The surface that this antibody Fv covered on single-stranded DNA-binding protein from Pseudomonadota was mostly β-strand, with a helix at one edge. It offered exposed aliphatic and aromatic side chains, interspersed with polar and charged ones. All structures here were computed, and the effects on binding are estimates drawn from them that no experiment has checked.

Target sequence: MGLNKFLFTGNLTRDAEIASTTGDRARALIRLAVNDVWTDEQGQRHERANFFNITVWGSDAENAAKYLGKGSLIFVEGRLASTEWEKDGEKRYGTDLVATQIQYVDTKKPGSDNA

Starting Fv: VH: QVQLQQSDAELVKPGASVKISCKASGYPFTGFQMHWAKQKPEQGLEWIGYIDPKDGNTKYNEKFKGKATLTADKSSSTAYMQLNSLTSEDSAVYFCKRGILIHWGQGTTLTVSS VL: DIQMTQSPASLSVSVGETVTITCRASENIYGLLAWYQQKQGKSPQLLVYAASNLYDGVPSRFSGSGSGTQYSLKINSLQSEDFGSYYCQHYSFSSLTFGGGTRLEIK

Folding the sequences together gives this model.
């Protein structure tokens, strides 16, 4: 069987939010900043932020929306899922990042930007 | 603010048992695992294990299986570590720690002396 | 089981010097490594997480680097408040593992 896993440690760039899904279970979106840091051959440090949209399902989604505001630090494991849809008669392809485990490392209350 | 308040220092005899408490406040107690670590004088830190207060699930460092028992009481937001069959090798400072990073209790000194 | 080997065990240095502390993991830990500072009689304080990310409020003279099995904490231009003990910590969803520590003393 193939290996399909991502591991991120990073900060939410906005409050976690319940997606407007009409399905049978809760879905939340987490927008996570994950920093790459490396040193070049001359010893100079470089830094680049990567931004990812992570989908969370079920009770984890409800908890995320309740507890994870902008700036919250989390450790997340998940899987990549390929997606396909149609627009104007043409197939479109994408990739969803789906959380399978989340540990809250440090939380900031949603809706409290004055923190 | 997150606070982890541990019980007072203990002086006990070899062969006894002790139960160290860690009272949590300032955050949702069941939302984080509670970890425990041992620090002997002049030595480093050793991870003992964790308890997940949500469901009571535990995991132990193999070295501490049979030595340590972790429990949690949701109603009082308190985690406990019991140490059994104490020897002088168990003399150390013990810390509770919320989750994988950042927050630590103040430490509890255990002295096992005859 | 993952084992963390931290070196050196101690250093005696002067204010203004640059220090590097290293941790070697027994297997690839994918950057899941933190660094802590511990003052005598106090609890450890987080400096770095995920190998290279500086925790909020930590001075920029601290930096972490590394990948695979080799990781380092660098302290540029030491200040008097930087003396104390330093620990690396591997973290995962199932366990934590600490390095043996480094005592940083004023010369």

Numbering is sequential along each chain and follows no antibody scheme. Binder residues are marked heavy or light, and unmarked residues belong to the target. Each variant was built from the best design so far, the incumbent, and compared with it.

In the starting model, heavy I100, heavy L101 and heavy I102 of CDR-H3 gathered around V105, while light L32, light Y91 and light F93 lay against F75. From CDR-H1, heavy P28 met Y67 and heavy F32 met Y104.

Heavy G31D, in CDR-H1, gave a much lower predicted affinity. The glycine had only grazed Y104, and with aspartate the Fv could not be placed reliably on the target. The cost of putting a carboxylate beside an aromatic surface is a plausible cause. The starting design remained the incumbent.

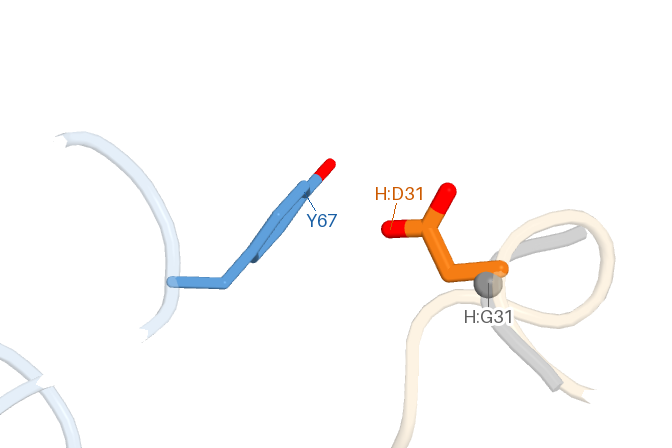
Heavy G31D is overlaid on the earlier pose near Y67, with the old residue in gray, the new side chain in orange and the target in blue. Each close-up shows one of several predicted models, with close polar atoms joined by dashes; a bond that most other predictions lack is treated as absent in the text.

Light Y49W and light F93Y, made together, were predicted to impair binding severely. Light Y49, in the framework, had rested on T9 and L73 and hydrogen-bonded to N11. Light F93, in CDR-L3, had lain among L7, F75, V76, E77, Q101 and Q103. No dependable complex emerged, and the pair was dropped. Either the bulkier indole or the added hydroxyl might have been hard to accommodate.

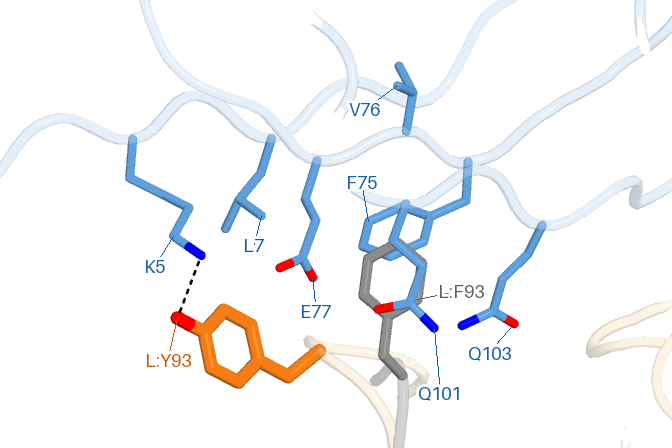
Light F93Y is shown with target residues including L7, F75, E77 and Q103.

With heavy G99S and light G31V, predicted affinity was higher. Neither glycine had kept a steady contact with the target. The serine, in CDR-H3, formed a hydrogen bond to the backbone of Y104, whereas the valine, in CDR-L1, found no lasting partner. Light Y49 lost its bond to N11, and light A50 left T9. The new hydrogen bond offers an explanation, although neither substitution was tested alone. Both were carried forward.

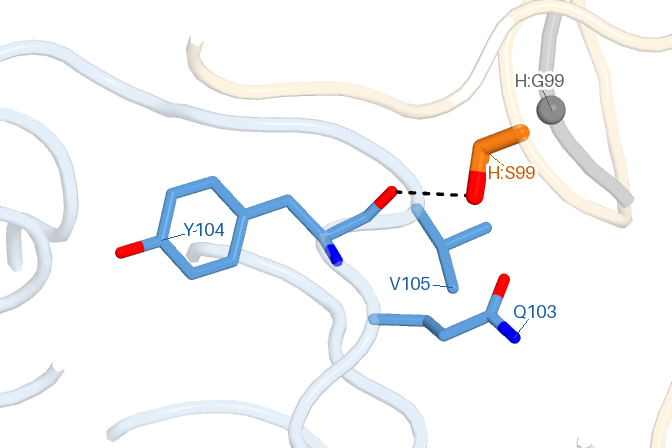
Heavy G99S appears beside Q103, Y104 and V105.

Heavy I100D lowered predicted affinity sharply and was discarded. The isoleucine in CDR-H3 had packed against F75 and V105, and the variant had no trustworthy binding geometry. Aspartate holds its charge close to the backbone and probably offered too little hydrocarbon to cover this nonpolar patch.

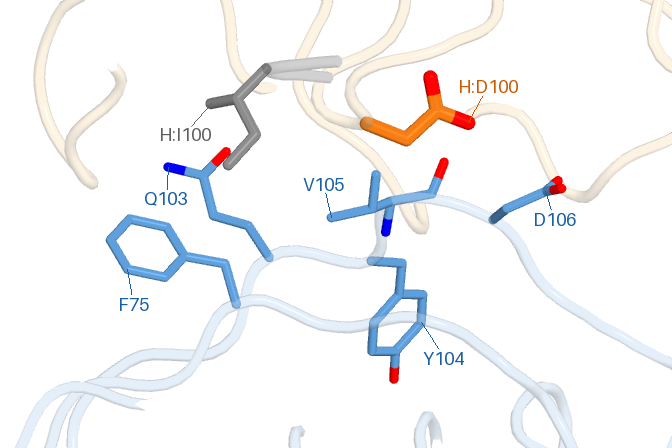
Heavy I100D is overlaid on the earlier pose near F75, V105 and D106.

Light S92T, in CDR-L3, was predicted to impair binding greatly, so the serine stayed. It had made only glancing contact with F75 and Q103, yet the threonine variant could not be positioned with confidence. Those contacts do not explain so large an effect from an added methyl group.

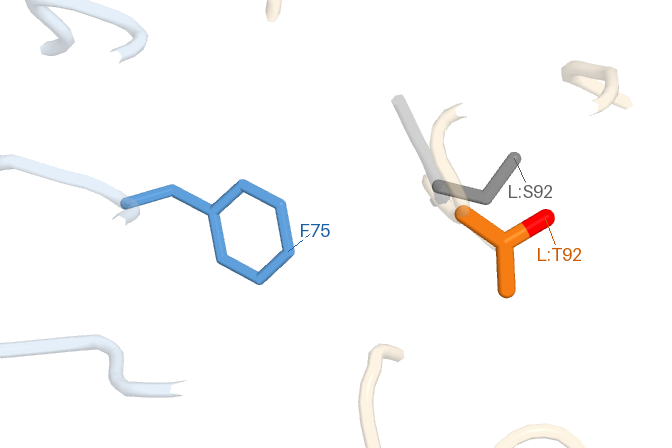
Light S92T is shown next to F75.

Heavy G31L was predicted to improve binding and entered the incumbent. Where glycine had brushed Y104, leucine packed against it and reached N63 and Y67 on the helix. A nonpolar side chain apparently suited this largely aromatic corner, consistent with the poor result for aspartate. Elsewhere, light Y49 regained N11 and light A50 regained T9, while light F93 gained a backbone hydrogen bond with Q103 and lost a contact with the target's I102.

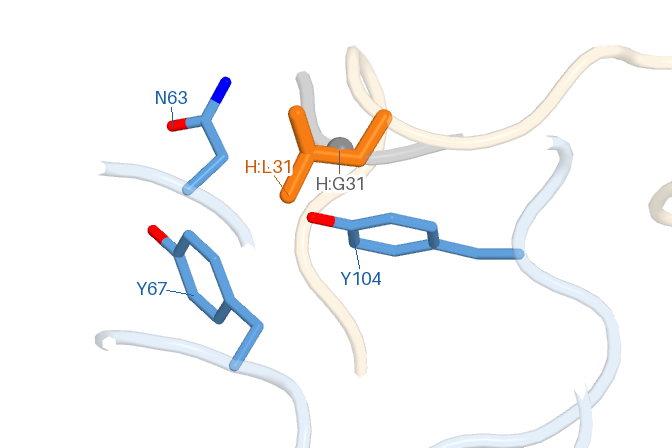
Heavy G31L is shown with N63, Y67 and Y104.

Light L54A left predicted affinity essentially unchanged. Neither leucine nor alanine at this CDR-L2 position engaged the target steadily, and the accompanying loss of contact between light A50 and T9 seemed to matter little. The incumbent kept its leucine.

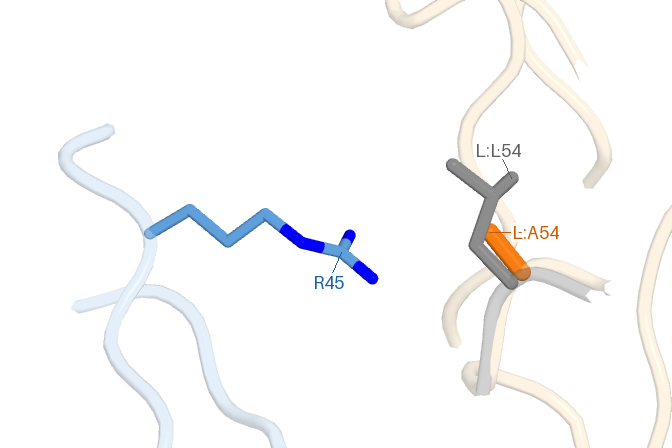
Light L54A is drawn with R45.

For light Y91K, predicted affinity was far lower, and the substitution was rejected. The CDR-L3 tyrosine had combined a hydrogen bond to T9 with packing against F75. The lysine variant yielded no reliable complex, perhaps because a flexible, charged chain could not stand in for a flat ring with a precisely held hydroxyl.

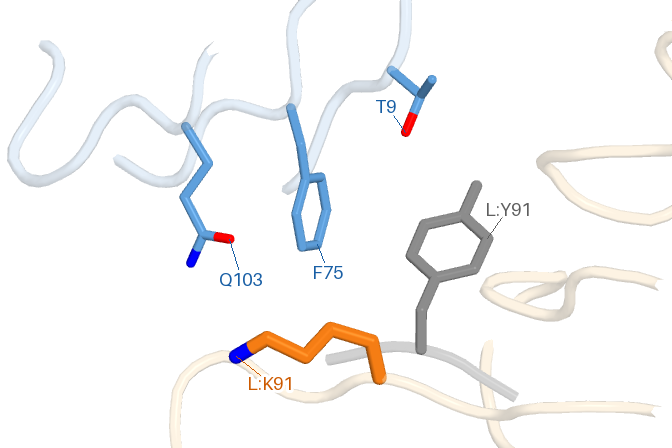
Light Y91K appears with T9, F75 and Q103.

Light L54Q made no appreciable difference to predicted affinity and was not retained. Glutamine, like the leucine it replaced, had no persistent target contact. Together with the alanine result, this suggested that the position contributed little to the interface.

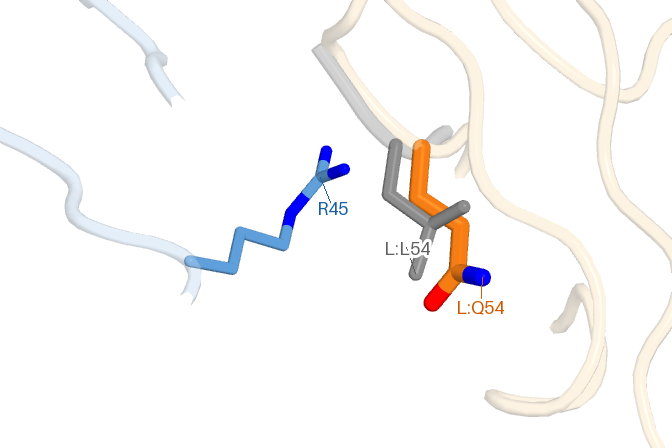
Light L54Q is drawn with R45.

The pairing of heavy I100E with light F93E was predicted to weaken binding drastically. Both original side chains had touched F75, with the isoleucine also covering V105 and the phenylalanine extending to L7 and E77. The variant had no credible placement and was set aside. Carboxylates would be costly to bury on this patch, but the loss could not be divided between the substitutions.

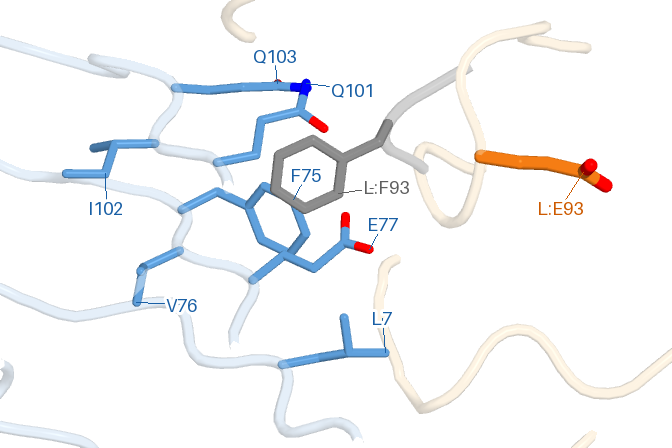
Light F93E, from the paired variant, is shown with L7, F75, E77 and their neighbors.

Heavy R98Y gave a lower predicted affinity. The CDR-H3 arginine had formed a salt bridge with D106 and a hydrogen bond to the backbone of V105, whereas tyrosine held no steady contact. Heavy F32 also came away from V105 and T107, and heavy I100 from V105. New packing of heavy Y27 on T107 and light Y55 on D106 evidently did not compensate. The arginine, whose charge complemented D106, was kept.

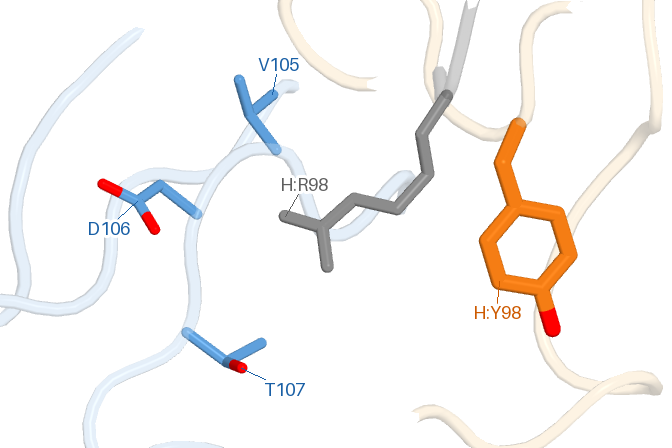
Heavy R98Y is shown near V105, D106 and T107.

Predicted affinity rose with heavy I100K, and this variant became the incumbent. Lysine preserved the isoleucine's packing on F75 and V105 and added a hydrogen bond to Q103. Its methylene chain probably covered the nonpolar patch while carrying the amine out to a polar partner, which the short aspartate could not have done. Heavy K54 gained a salt bridge with D60, light V31 met V37, and light L32 met T9. In exchange, V105 lost its contacts with heavy F32 and heavy I102 and its backbone bond to heavy R98.

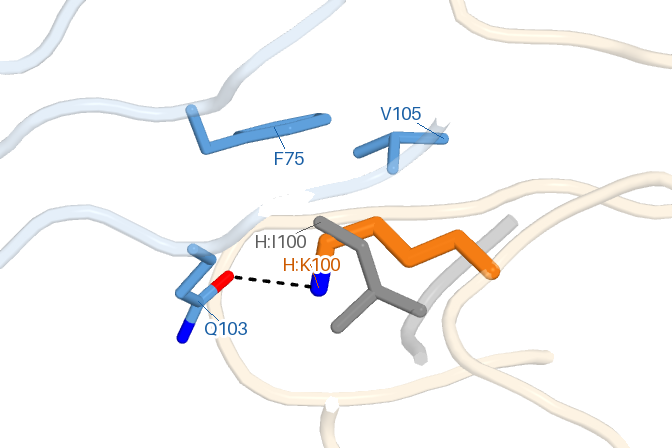
Heavy I100K appears with F75, Q103 and V105.

Heavy R98F combined with light Y49H was predicted to impair binding strongly, and neither was adopted. Phenylalanine gave up the arginine's salt bridge with D106 and found no replacement, while histidine packed on L73 as tyrosine had. Light F93 gained V76, but heavy F32 lost T107, heavy S99 lost its bond to Y104, and heavy K100 lost V105. The earlier heavy R98Y result cast suspicion on removing the arginine, although the histidine may have contributed.

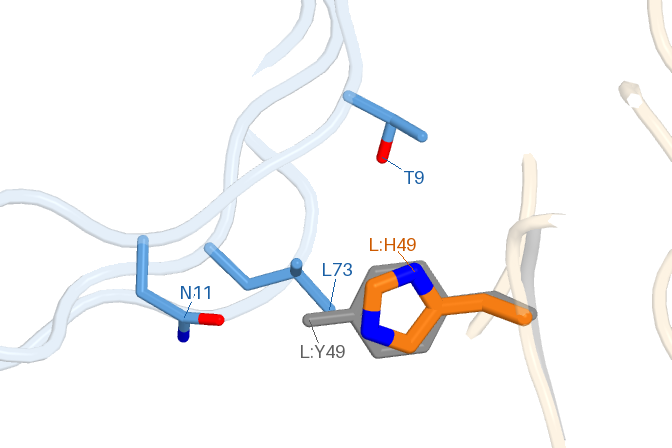
Light Y49H is shown with T9, N11 and L73, with the earlier binder overlaid on the new pose.

A variant carrying heavy F32M and light F93R had a much lower predicted affinity and was dropped. Heavy F32 had lain against Y104 and T107, and light F93 against the patch around L7 and F75. The modeled complex was too uncertain to assign new contacts. Losing either aromatic ring, or introducing the charge, could have been responsible.

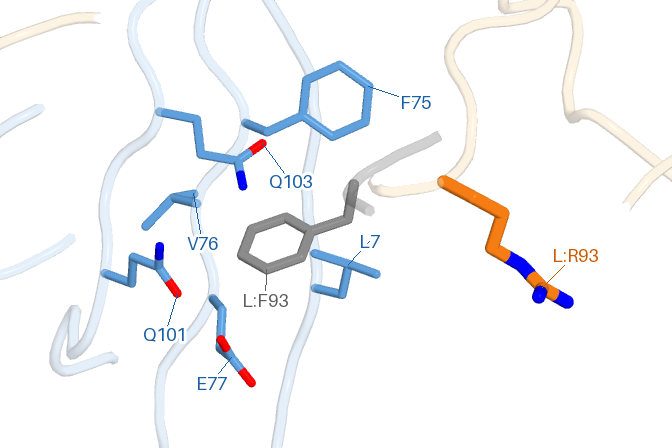
Light F93R is overlaid on the earlier pose among L7, F75, E77 and Q103.

Heavy L31V was predicted to bind about as well as the incumbent. Valine touched N63, Y67 and Y104 just as leucine had, suggesting that this corner accepted aliphatic side chains of either size. Leucine stayed.

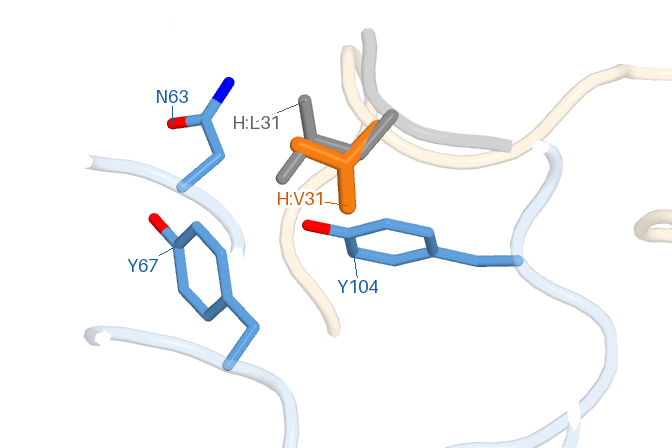
Heavy L31V is shown with N63, Y67 and Y104.

Light F93E, on its own, reduced predicted affinity steeply and was not kept. Phenylalanine had packed against L7, F75, E77, Q101 and Q103, with a backbone hydrogen bond to Q103, and glutamate maintained none of this. Light L32 and light Y91 also lost F75, and heavy K100 lost its bond to Q103, though heavy F32 regained V105. An acid was probably ill suited to a partly nonpolar site that already held E77, and the ring seemed to have supported the contacts around it.

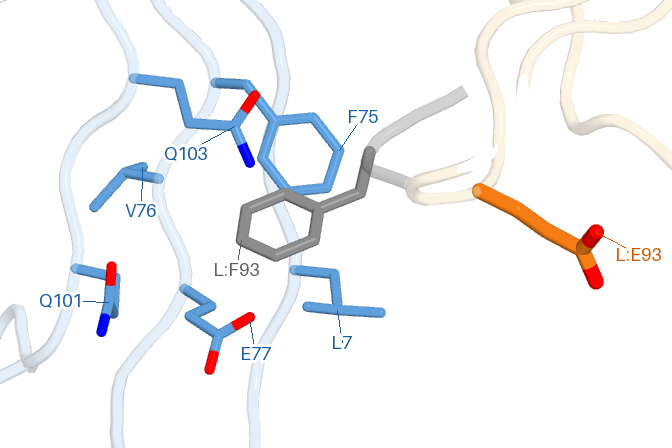
Light F93E, as a single substitution, is shown with L7, F75, E77, Q101 and Q103.

Light V31R was predicted to impair binding substantially, leaving the incumbent in place. Arginine still packed on V37, as valine had, but it brought a positive charge close to R45. Light S52 lost its hydrogen bond to R45, light S67 its bond to T39, and light F93 its packing on F75. Heavy F32 and heavy R98 recovered their contacts with V105. Repulsion from R45 is a likely reason for the large loss.

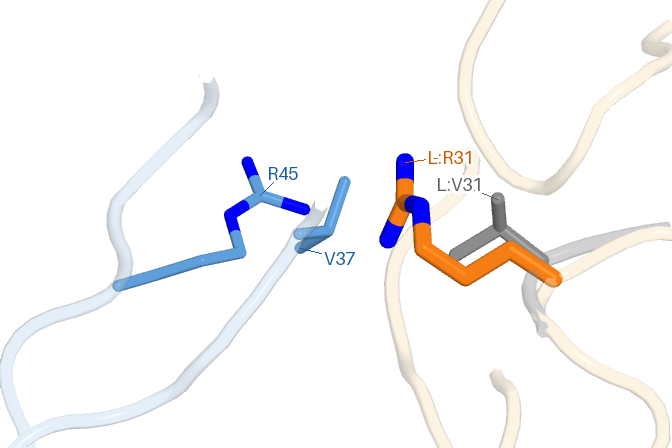
Light V31R appears with V37 and R45.

The best design overall was the incumbent established by heavy I100K, which also carried heavy G31L, heavy G99S and light G31V. Its predicted affinity was far higher than that of the starting Fv, and its interface was modeled with confidence.

Final Fv: VH: QVQLQQSDAELVKPGASVKISCKASGYPFTLFQMHWAKQKPEQGLEWIGYIDPKDGNTKYNEKFKGKATLTADKSSSTAYMQLNSLTSEDSAVYFCKRSKLIHWGQGTTLTVSS VL: DIQMTQSPASLSVSVGETVTITCRASENIYVLLAWYQQKQGKSPQLLVYAASNLYDGVPSRFSGSGSGTQYSLKINSLQSEDFGSYYCQHYSFSSLTFGGGTRLEIK

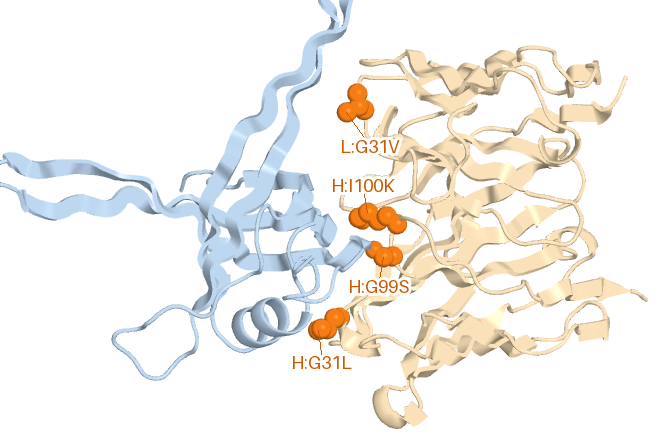
The whole final complex is shown with the target in pale blue, the binder in pale orange and the side chains that differ from the start as orange spheres.

The predictions favored a binder that covered the patch around F75 and V105 with hydrocarbon and satisfied the polar groups at its rim. On the light chain, that meant phenylalanine at light 93 and tyrosine at light 91. In CDR-H3, it meant arginine at heavy 98 to pair with D106, and lysine at heavy 100 to span the patch and reach Q103. Heavy 31 did best with an aliphatic side chain, leucine or valine, against N63, Y67 and Y104. Serine at heavy 99, bonded to the Y104 backbone, and valine at light 31, beside V37, were favored as a pair, while light 54 tolerated both replacements tried.

The predictions argued against acidic side chains at heavy 31, heavy 100 and light 93, an aromatic ring in place of heavy R98, lysine at light 91, threonine at light 92, and a positive charge at light 31 next to R45. Charge was favored where the side chain could reach a complementary partner while the nonpolar patch stayed covered.